The target is a DUF1971 domain-containing protein from Alphaproteobacteria, and the sequence shown may be one domain of it. The binder is an antibody Fv, a heavy-chain and a light-chain variable domain. Every structure and every outcome described here is computed, not measured.

Target: MPRWPEGLVAYRRSPEFTEDTIPGGLLKAHATKPGVWAKLHVLAGSLRFRDLQNGEELLLSEGVHPQIFPASLHEVEPCGPIRFFVEFYKPQ

Starting design: VH: EVQLVESGGGVVQPGGSLRLSCVASGFTFSDNNMNWVRQAPGKGLEWVAFVIGGSSSKYYAESVRGRFTISRDDSKNTVFLQMDSLRPEDTAIYYCAKDIQKDDGYYSVGDFEHWGQGTLVTVSS VL: QSALTQPASVSGSPGQSITISCTGTTSDIGGKDLVSWYQQHPGKAPKAIIFDVSKRPSGISNRFSGSKFGNTASLTISGLQAEDEADYYCAAYARGMRILFGGGTKVTVL

The predicted pose of the binder on its target:
């Protein structure tokens, strides 16, 4: 599995989202800006993660969170009730 | 004032090629996704392709995948559509469109906030 | 042809309200609130009037409103005016990066 560069630091955290509050942009194809990595933290429920470049899908749950690389095109979809947030990272 | 100006349309035979350009102004081009959307004469709209802001990530409609290539040159505020192996059904006005930017941590697609005037591509045998 | 079904035409008199429907499948519309609407006057480029089912871009009159129920999104134009005479297209983001348009609805102001 690809690994993040060393020295990434968290600099921003999204609000906590539910199936009713998730921004439409996350449900569409999207990517982080250049130089921005992200972690997707599921707190309760299940969230489908789809990598749009290679077609792979993951079912995310508590304790399972993908590491998102810059410019990686993806989308997410709730599988019923969900609580999650996004944490953004950049080089020190 | 946001402006999008397409060029490069014309008449071409089936199997031919054309390259469309769209020059943008009035916003930070590198921060915004750019799209091509087409409209056949007297018909509705069909999304063609996009390229994500700040990167070279791209995606294509199934009808054009493998024949069309979208690209961008951020130093010239320009998005391109290279169209190869053209077919009569590709005849349309091709619009350049900018997505709405909703969040400062990522780019997302699909809401075509601003559109150019379009450029006509005619593929006739 | 188009993945989303719209009526071919809708008409109304000045001051009335009209509604345009846009129907797809659960995977096209019903599972997500990702529907937008575009207005196109003859010979002009489309203009965004609604996104995310019901949100208006800046500068769009509150006479335009959107809603969704099940697999059908609706655009309502209240206080119909002559300048509302145009073609209207719905669009949806469907799973797997499929951006779909309806076939368009011609609105006539009588």
């Amino acid at each position: 599995m690809p690994r993040w560069p060393e020295g990434l630091v968290a600099y921003r955290r999204s609000p906590e989202f539910t199936e009713d509050t998730i921004p439409g942009g996350l449900l569409k194809a999207h990517a982080t800006k250049p130089g921005v990595w992200a972690k997707l933290h599921v707190l309760a429920g299940s969230l489908r993660f789809r990598d749009l470049q290679n077609g792979e899908e993951l079912l995310l749950s508590e304790g399972v969170h993908p590491q998102i690389f810059p410019a990686s095109l993806h989308e997410v979809e709730p599988c019923g009730p969900i609580r999650f947030f996004v944490e953004f990272y950049k080089p020190q | 004032e946001v402006q999008l100006v397409e060029s490069g349309g014309g008449v071409v035979q089936p199997g031919g090629s054309l390259r469309l350009s769209c020059v943008a102004s009035g916003f930070t081009f590198s921060d915004n996704n750019m799209n091509w959307v087409r409209q056949a004469p007297g018909k509705g709209l069909e999304w063609v392709a996009f390229v994500i802001g700040g990167s070279s990530s791209k995606y294509y409609a199934e009808s054009v995948r493998g024949r069309f290539t979208i690209s961008r040159d951020d130093s010239k505020n320009t998005v391109f559509l290279q169209m190869d192996s053209l077919r009569p059904e590709d005849t349309a006005i091709y619009y350049c469109a900018k997505d709405i930017q909703k969040d400062d941590g990522y780019y997302s697609v699909g809401d075509f906030e601003h559109w150019g005037q379009g450029t006509l591509v005619t593929v006739s045998s | 042809q188009s993945a989303l079904t719209q009526p071919a035409s809708v008409s109304g008199s000045p001051g009335q309200s009209i509604t345009i429907s846009c129907t797809g499948t659960t995977s096209d519309i019903g599972g997500k609130d990702l529907v937008s609407w575009y207005q196109q006057h003859p010979g002009k480029a489309p203009k965004a009037i609604i996104f995310d089912v019901s949100k208006r871009p800046s500068g769009i009159s509150n006479r335009f409103s959107g809603s969704k129920f099940g697999n059908t999104a609706s655009l309502t134009i209240s206080g119909l005016q002559a300048e509302d005479e145009a073609d209207y297209y719905c669009a949806a983001y469907a799973r797997g990066m499929r951006i779909l348009f309806g076939g368009g609805t011609k609105v006539t102001v009588l």

Residues are numbered sequentially along each chain. The starting design sits over a patch of the target that combines a short helix (Gly24 to Leu27), the loop and strand after it (Lys28 to Pro34), and nearby strands and loops. The patch has three characters. Arg12, Lys28 and Lys33 are positive, Glu75 and Glu77 are negative, and Leu26, Leu27, Leu52 and Leu73 offer greasy surface.

The third heavy-chain loop, CDR-H3, does much of the work. Asp103 forms a salt bridge with the target's Arg12, and Asp111 forms one with Lys28. Tyr106 lies against Gly25, Leu26 and His30, while Tyr107 and Val109 pair backbone to backbone with Ala31 and Ala29. In the light chain, Tyr93 reaches Lys28, Ala29 and Glu75, Leu34 covers Gly24, Leu27 and Lys28, and Arg95 pairs with Glu77. This design is the first baseline; mutations carry forward only when a step scores above the current one.

## Step 1: heavy-chain D103E

D103E lengthens an acidic side chain in CDR-H3. It scores about level with the baseline in predicted binding, so the baseline stays. Asp103 forms a salt bridge with the target's Arg12; in the model, Glu103 loses it and makes only slight contact with Pro23. Heavy-chain Tyr106 also loses its contact with Gly25. The negative charge is kept, which may soften the loss, but the contacts alone don't explain so even a result.

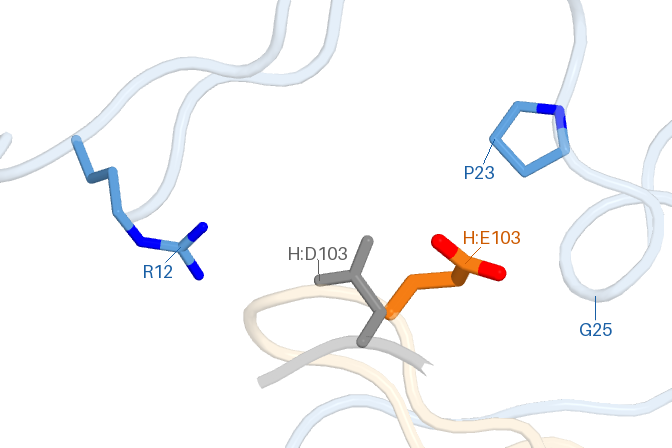
Heavy-chain D103E, with the old side chain in gray, the new one in orange, and the target's Arg12, Pro23 and Gly25 in blue. Each close-up shows one of several predicted models, with close polar atoms joined by dashes; only those that persist from model to model count as bonds in the text.

## Step 2: heavy-chain D103S and light-chain Y93H

D103S removes the acid from CDR-H3, and Y93H replaces a tyrosine in the light chain's CDR-L3. Together they score far below the baseline in predicted binding and are dropped. Asp103 pairs with the target's Arg12, while Tyr93 touches Lys28, Ala29 and Glu75 and hydrogen-bonds to Glu75 and to the backbone of Ala29. The model places neither new side chain reliably, so their contacts can't be read. Losing a charge opposite Arg12 is a plausible part of the cost, but the two mutations can't be separated.

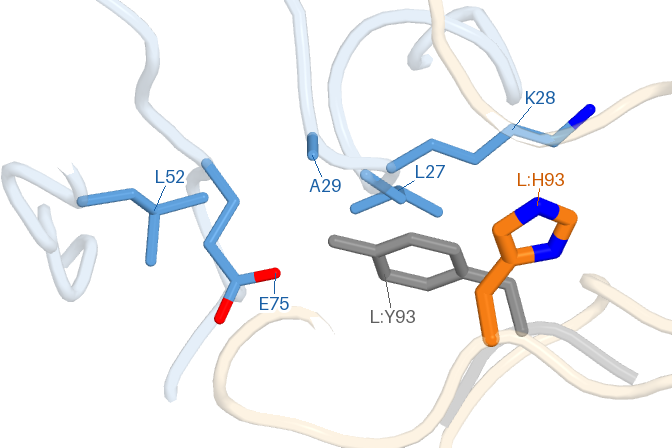
Light-chain Y93H beside the target's Leu27, Lys28, Ala29, Leu52 and Glu75.

## Step 3: heavy-chain S57T and D104P

S57T adds a methyl group in CDR-H2, and D104P puts a proline into CDR-H3. The pair scores above the baseline in predicted binding and becomes the new baseline. Thr57 keeps the serine's hydrogen bond to the backbone of the target's Ala71. Pro104 keeps its own backbone hydrogen bond to Lys33 and now also rests against Arg12. Elsewhere, heavy-chain Asp31 gains a salt bridge with Lys33, while light-chain Met97 loses contact with Ala29. Removing an acid near Arg12 and Lys33 might have looked costly, but the added contacts may compensate; which mutation matters more is unknown.

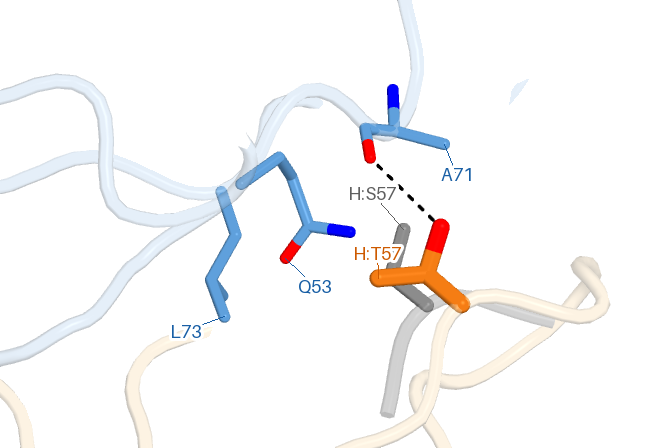
Heavy-chain S57T beside the target's Gln53, Ala71 and Leu73.

## Step 4: heavy-chain G53S and Y59N, light-chain Y93D

Two mutations fall in CDR-H2, G53S and Y59N, and the third, Y93D, in CDR-L3. The trio scores far below the baseline in predicted binding, and none is kept. Before the change, Gly53 has only slight contact with the target's Pro34, Tyr59 covers Leu73, and Tyr93 touches Lys28 and Ala29 and hydrogen-bonds to Glu75. None of the new side chains is placed reliably. One likely factor is that Asp93 would bring a negative charge towards the negative Glu75, though the step can't isolate it.

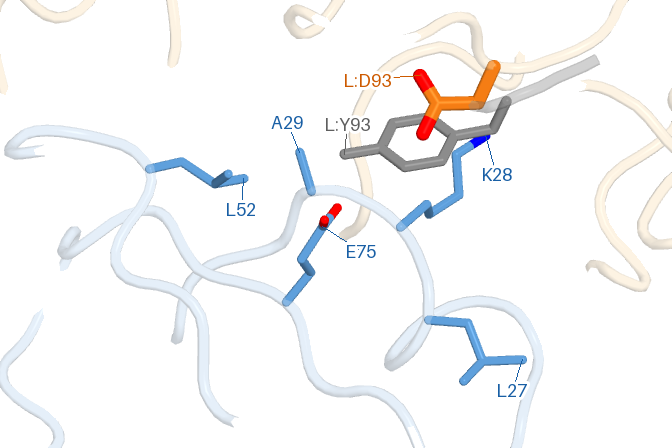
Light-chain Y93D beside the target's Leu27, Lys28, Ala29, Leu52 and Glu75.

## Step 5: heavy-chain Y106G

Y106G strips the whole side chain from a CDR-H3 tyrosine. Alone, it scores far below the baseline in predicted binding and is rejected. Tyr106 covers the target's Gly25, Leu26, His30 and Phe88, whereas Gly106 has only slight contact with Ala31, Thr32 and Lys33. Three neighbors suffer too: Asp31 loses its salt bridge with Lys33, Gly105 its backbone pairing with Lys33, and Tyr107 its contact with Pro34. The likely reason is the loss of a large aromatic surface that nothing replaces.

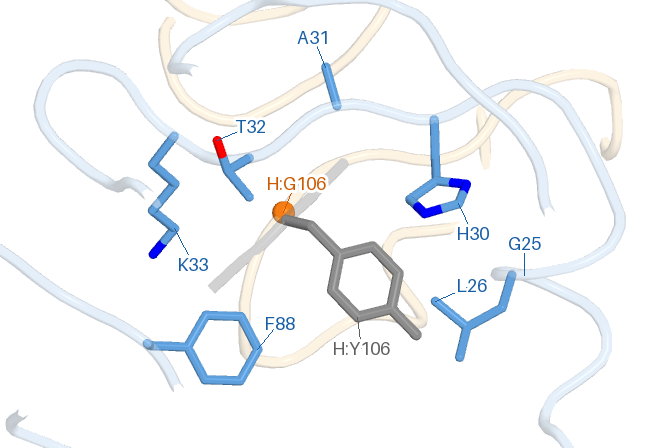
Heavy-chain Y106G beside the target's Gly25, Leu26, His30, Ala31, Thr32, Lys33 and Phe88.

## Step 6: heavy-chain Q101N

Q101N shortens a polar side chain near the start of CDR-H3. It scores above the baseline in predicted binding and is carried forward. Gln101 merely grazes the target's Lys33, while Asn101 hydrogen-bonds to it. Asp103 adds a backbone hydrogen bond to the same lysine, and heavy-chain Ile52 gains contact with Ala71. Light-chain Lys32 loses its hydrogen bond to the backbone of Leu27. The gain probably reflects better polar contact with Lys33.

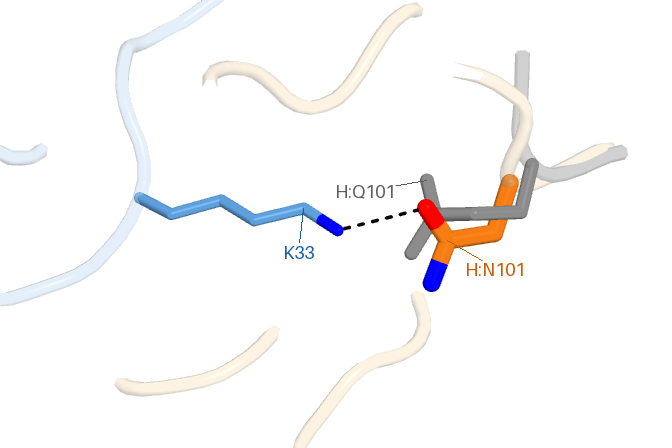
Heavy-chain Q101N beside the target's Lys33.

## Step 7: heavy-chain Y107N and D111N

Both mutations put asparagine into CDR-H3, replacing an aromatic residue at 107 and an acid at 111. They score far below the baseline in predicted binding and are not kept. Asn107 retains the backbone pairing with the target's Ala31 and contact with Lys33, but loses Pro34. Asn111 exchanges a salt bridge with Lys28 for a hydrogen bond. The loss of charge opposite a lysine, along with aromatic surface, fits the drop, but the shares of each are unknown.

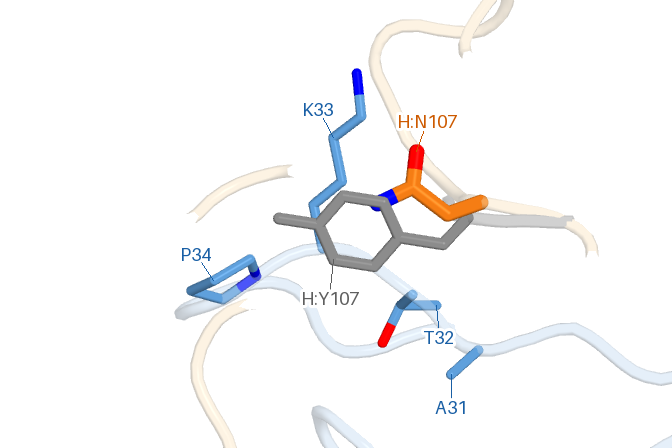
Heavy-chain Y107N beside the target's Ala31, Thr32, Lys33 and Pro34.

## Step 8: heavy-chain D31S and S108V, light-chain Y93H

This step changes CDR-H1 (D31S), CDR-H3 (S108V) and CDR-L3 (Y93H). The combination scores about the same as the baseline in predicted binding, and the baseline stands. Ser31 loses the salt bridge that Asp31 makes with the target's Lys33. Val108 gives up a hydrogen bond to the backbone of Gly25 but stays against Gly25 and adds Lys28. His93 keeps only Lys28 of the tyrosine's contacts. Such losses would suggest a decline, and the contacts don't explain its absence. Still, Y93H is evidently tolerable in this company.

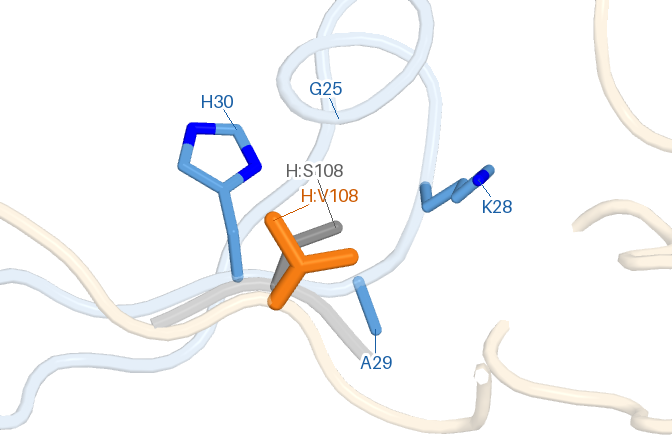
Heavy-chain S108V beside the target's Gly25, Lys28, Ala29 and His30.

## Step 9: heavy-chain D103L and V109E

D103L swaps an acid for a greasy side chain, and V109E does the reverse, both in CDR-H3. They score far below the baseline in predicted binding and are set aside. Leu103 gains contact with the target's Pro23, Gly25 and Leu26 but loses the salt bridge with Arg12 and the backbone hydrogen bond to Lys33. Glu109 keeps the listed contacts of Val109 with Ala29. Asn101 loses Lys33 and Pro104 loses Arg12. Losing a negative charge beside Arg12 is the clearer suspect, though V109E may contribute.

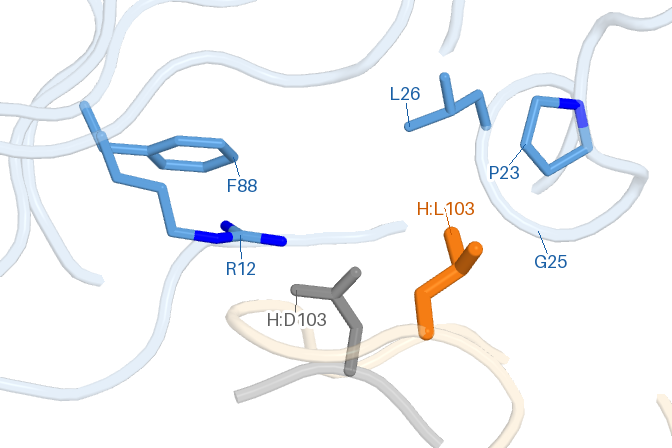
Heavy-chain D103L beside the target's Arg12, Pro23, Gly25, Leu26 and Phe88.

## Step 10: heavy-chain G105A and light-chain M97L

G105A adds a methyl group in CDR-H3, and M97L exchanges one greasy side chain for another in CDR-L3. Together they score above the baseline in predicted binding and form the new one. Ala105 keeps the backbone pairing with the target's Lys33 and newly touches Phe88. Leu97 extends contact from Leu52 to Ala29 and Leu73 as well. Tyr59 loses Leu52, and Pro104 loses Arg12. The added nonpolar contact probably helps, without showing which mutation contributes more.

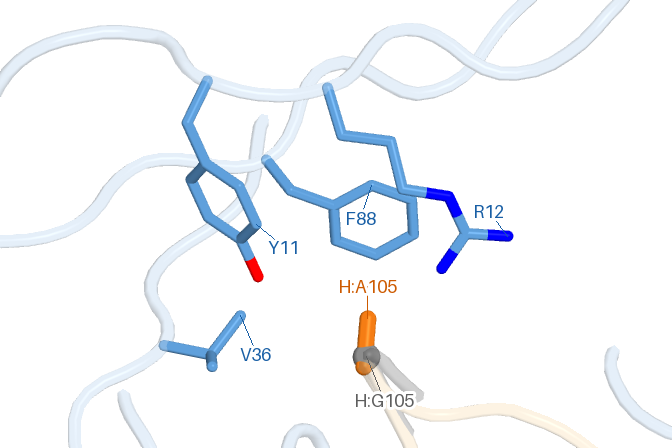
Heavy-chain G105A beside the target's Tyr11, Arg12, Val36 and Phe88.

## Step 11: light-chain G31R

G31R places a long, positive side chain in CDR-L1. It scores level with the baseline in predicted binding and is not adopted. Gly31 has no steady contact with the target, and Arg31 only grazes Glu77. Neighboring Lys32 gains a salt bridge with Glu75. Opposite charges suit each other here, but contact this slight probably adds little.

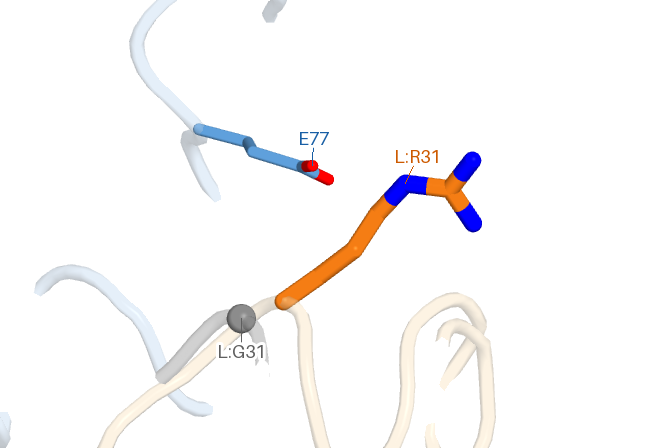
Light-chain G31R beside the target's Glu77.

## Step 12: light-chain L34Q

L34Q makes a greasy CDR-L1 position polar. By itself it scores below the baseline in predicted binding, so Leu34 remains. Gln34 still touches the target's Gly24, Leu27 and Lys28 and even gains a hydrogen bond to the backbone of Lys28, while heavy-chain Asp111 loses some contact with that lysine. A polar group against Leu27 is probably a poorer match than leucine, and the extra hydrogen bond doesn't make up for it.

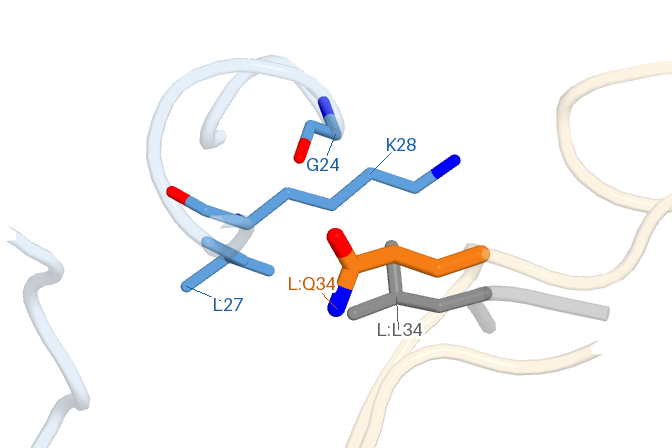
Light-chain L34Q beside the target's Gly24, Leu27 and Lys28.

## Step 13: heavy-chain Y106G and Y107S, light-chain G96A

Two adjacent CDR-H3 tyrosines shrink, and G96A adds a methyl group in CDR-L3. The set scores far below the baseline in predicted binding and is discarded. Gly106 has no steady contact with the target, and Ser107 retains only slight contact around Ala29 to Ala31, losing its backbone pairing. Ala96 keeps its backbone hydrogen bond to Glu75. Losing two aromatic side chains is the likely cause, and step 5 shows that Y106G alone can be very costly.

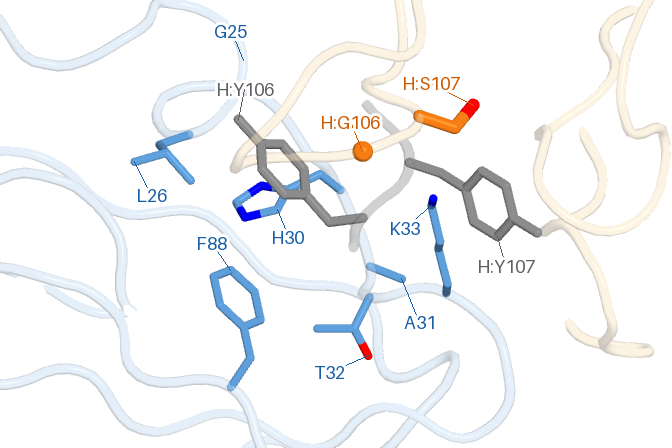
Heavy-chain Y106G and Y107S beside the target's Gly25, Leu26, His30, Ala31, Thr32, Lys33 and Phe88.

## Step 14: heavy-chain Y106G

The single mutation of step 5 returns, now on a different baseline. Again it scores far below in predicted binding and is rejected. The tyrosine's contacts with the target's Gly25, Leu26, His30 and Phe88 vanish, and Asp31 and Asn101 both lose their bonds to Lys33. The improvements made since step 5 don't make up for the missing aromatic ring, which suggests the position matters in its own right.

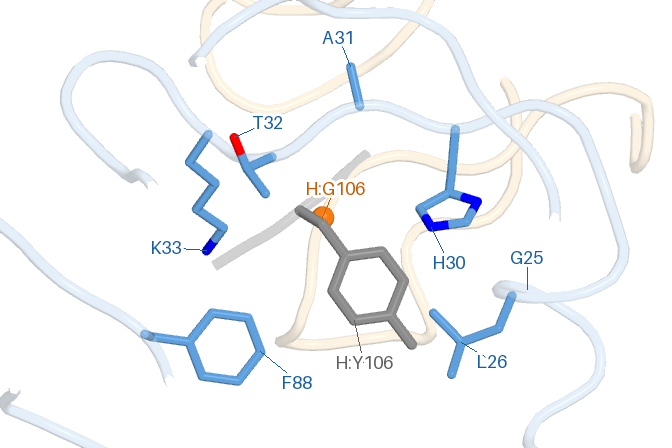
Heavy-chain Y106G on the later baseline, beside the target's Gly25, Leu26, His30, Ala31, Thr32, Lys33 and Phe88.

## Step 15: heavy-chain K102E and A105S, light-chain K32Y

K102E reverses a charge in CDR-H3, A105S adds a hydroxyl nearby, and K32Y brings an aromatic residue into CDR-L1. The trio scores above the baseline in predicted binding and replaces it. Ser105 keeps Ala105's contacts and adds hydrogen bonds to the target's Tyr11 and Arg12. Tyr32 now covers Leu27, Glu77 and Pro78 and hydrogen-bonds to Glu77, where Lys32 only grazed Leu27. Residue 102 has no steady contact before or after. Light-chain Arg95 gives up its salt bridge with Glu77. The new contacts at 105 and 32 plausibly help, but no single mutation can claim the gain.

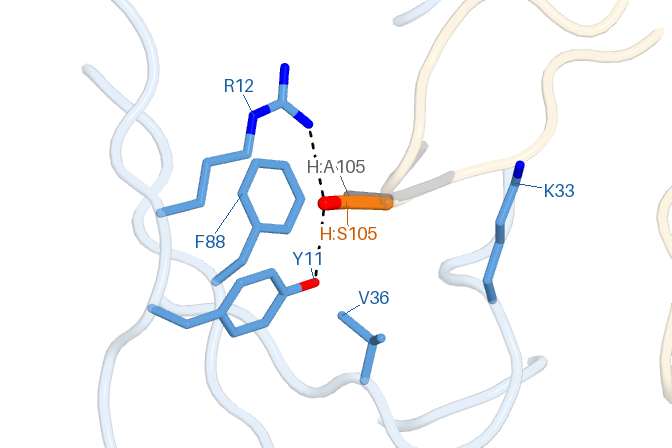
Heavy-chain A105S beside the target's Tyr11, Arg12, Lys33, Val36 and Phe88.

## Step 16: heavy-chain Y106F and light-chain Y93Q

Y106F removes only a hydroxyl, while Y93Q removes an aromatic ring. The pair scores far below the baseline in predicted binding and goes no further. Phe106 still touches the target's Leu26 and His30 but loses Gly25, Thr32 and Phe88. Gln93 keeps Lys28 and the hydrogen bond to the backbone of Ala29 but loses its contacts with Glu75. Reduced contact at both sites fits the result, though their shares can't be divided.

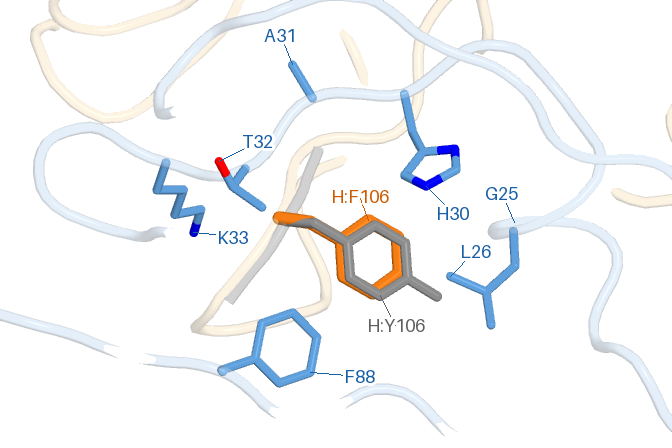
Heavy-chain Y106F beside the target's Gly25, Leu26, His30, Ala31, Thr32, Lys33 and Phe88.

## Step 17: heavy-chain D103S and light-chain L34P

D103S again removes the CDR-H3 acid, and L34P puts proline into CDR-L1. Together they score below the baseline in predicted binding, which is left unchanged. Ser103 keeps the backbone hydrogen bond to the target's Lys33 but loses the salt bridge with Arg12. Pro34 still meets Leu27 and Lys28 but not Gly24. The missing charge opposite Arg12 is a likely contributor, with L34P perhaps adding to it.

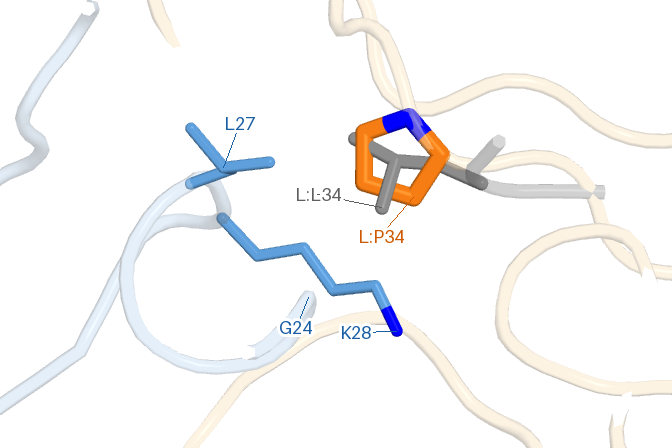
Light-chain L34P beside the target's Gly24, Leu27 and Lys28.

## Step 18: heavy-chain K58L and V109Y

K58L removes a charge in CDR-H2, and V109Y enlarges a CDR-H3 side chain. They score far below the baseline in predicted binding and are not carried forward. Lys58 only grazes the target's Gln53, and Leu58 has no steady contact. Tyr109 keeps the listed contacts of Val109 with Ala29, while heavy-chain Tyr59 loses Leu73. These modest changes don't explain so large a drop; the bulk of Tyr109 may be a poor fit, but that is only a guess.

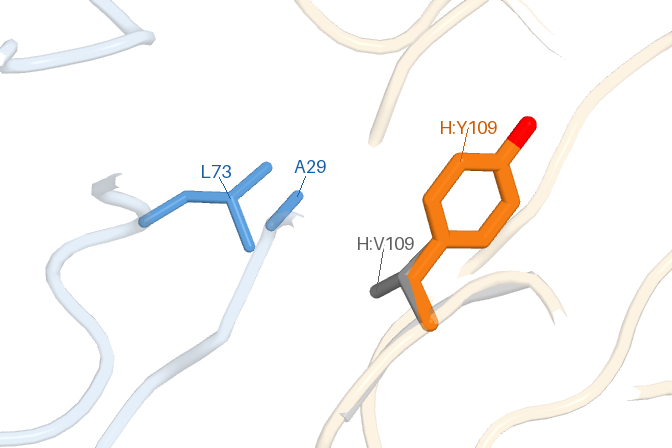
Heavy-chain V109Y beside the target's Ala29 and Leu73.

## What this target wants from a binder

The design from step 15 is the overall best, scoring far above the starting design in predicted binding. It carries S57T, Q101N, K102E, D104P and G105S in the heavy chain, and K32Y and M97L in the light chain.

Final design: VH: EVQLVESGGGVVQPGGSLRLSCVASGFTFSDNNMNWVRQAPGKGLEWVAFVIGGSSTKYYAESVRGRFTISRDDSKNTVFLQMDSLRPEDTAIYYCAKDINEDPSYYSVGDFEHWGQGTLVTVSS VL: QSALTQPASVSGSPGQSITISCTGTTSDIGGYDLVSWYQQHPGKAPKAIIFDVSKRPSGISNRFSGSKFGNTASLTISGLQAEDEADYYCAAYARGLRILFGGGTKVTVL

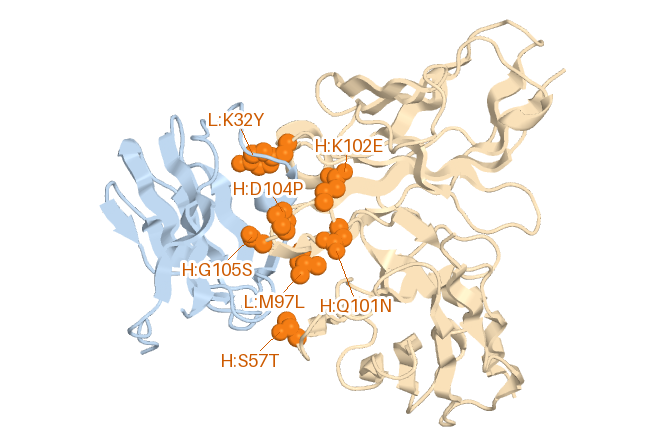
The whole final complex, with the target in pale blue, the binder in pale orange, and the side chains that differ from the start as orange spheres.

The predictions favor a binder built around heavy-chain Tyr106, which lies against the target's Gly25, Leu26, His30, Thr32 and Phe88. Glycine there is very costly on two baselines, and phenylalanine did no better than fail alongside Y93Q, so tyrosine is the safe choice.

Around it, the target's positive residues favor acidic or polar partners. Position 103 favors an acid facing Arg12: glutamate holds level, while serine and leucine appear only in losing combinations. Asp111 suits Lys28, and Asn101 suits Lys33. At 105, small side chains work, with serine adding polar contacts to Tyr11 and Arg12. Tyr107 and Val109 are best left alone, although their replacements were tested only in company.

In the light chain, position 34 favors a greasy side chain against Leu27, and glutamine alone lowers the score. Leu97 suits the surface formed by Ala29, Leu52 and Leu73, and Tyr32 suits Leu27, Glu77 and Pro78. Tyr93 offers the fullest contacts, but its importance is less certain, since histidine is tolerated in one combination and not in another.

What to avoid, on these predictions, is stripping the aromatic center, removing the acid opposite Arg12, or trusting a new contact to repay a lost one.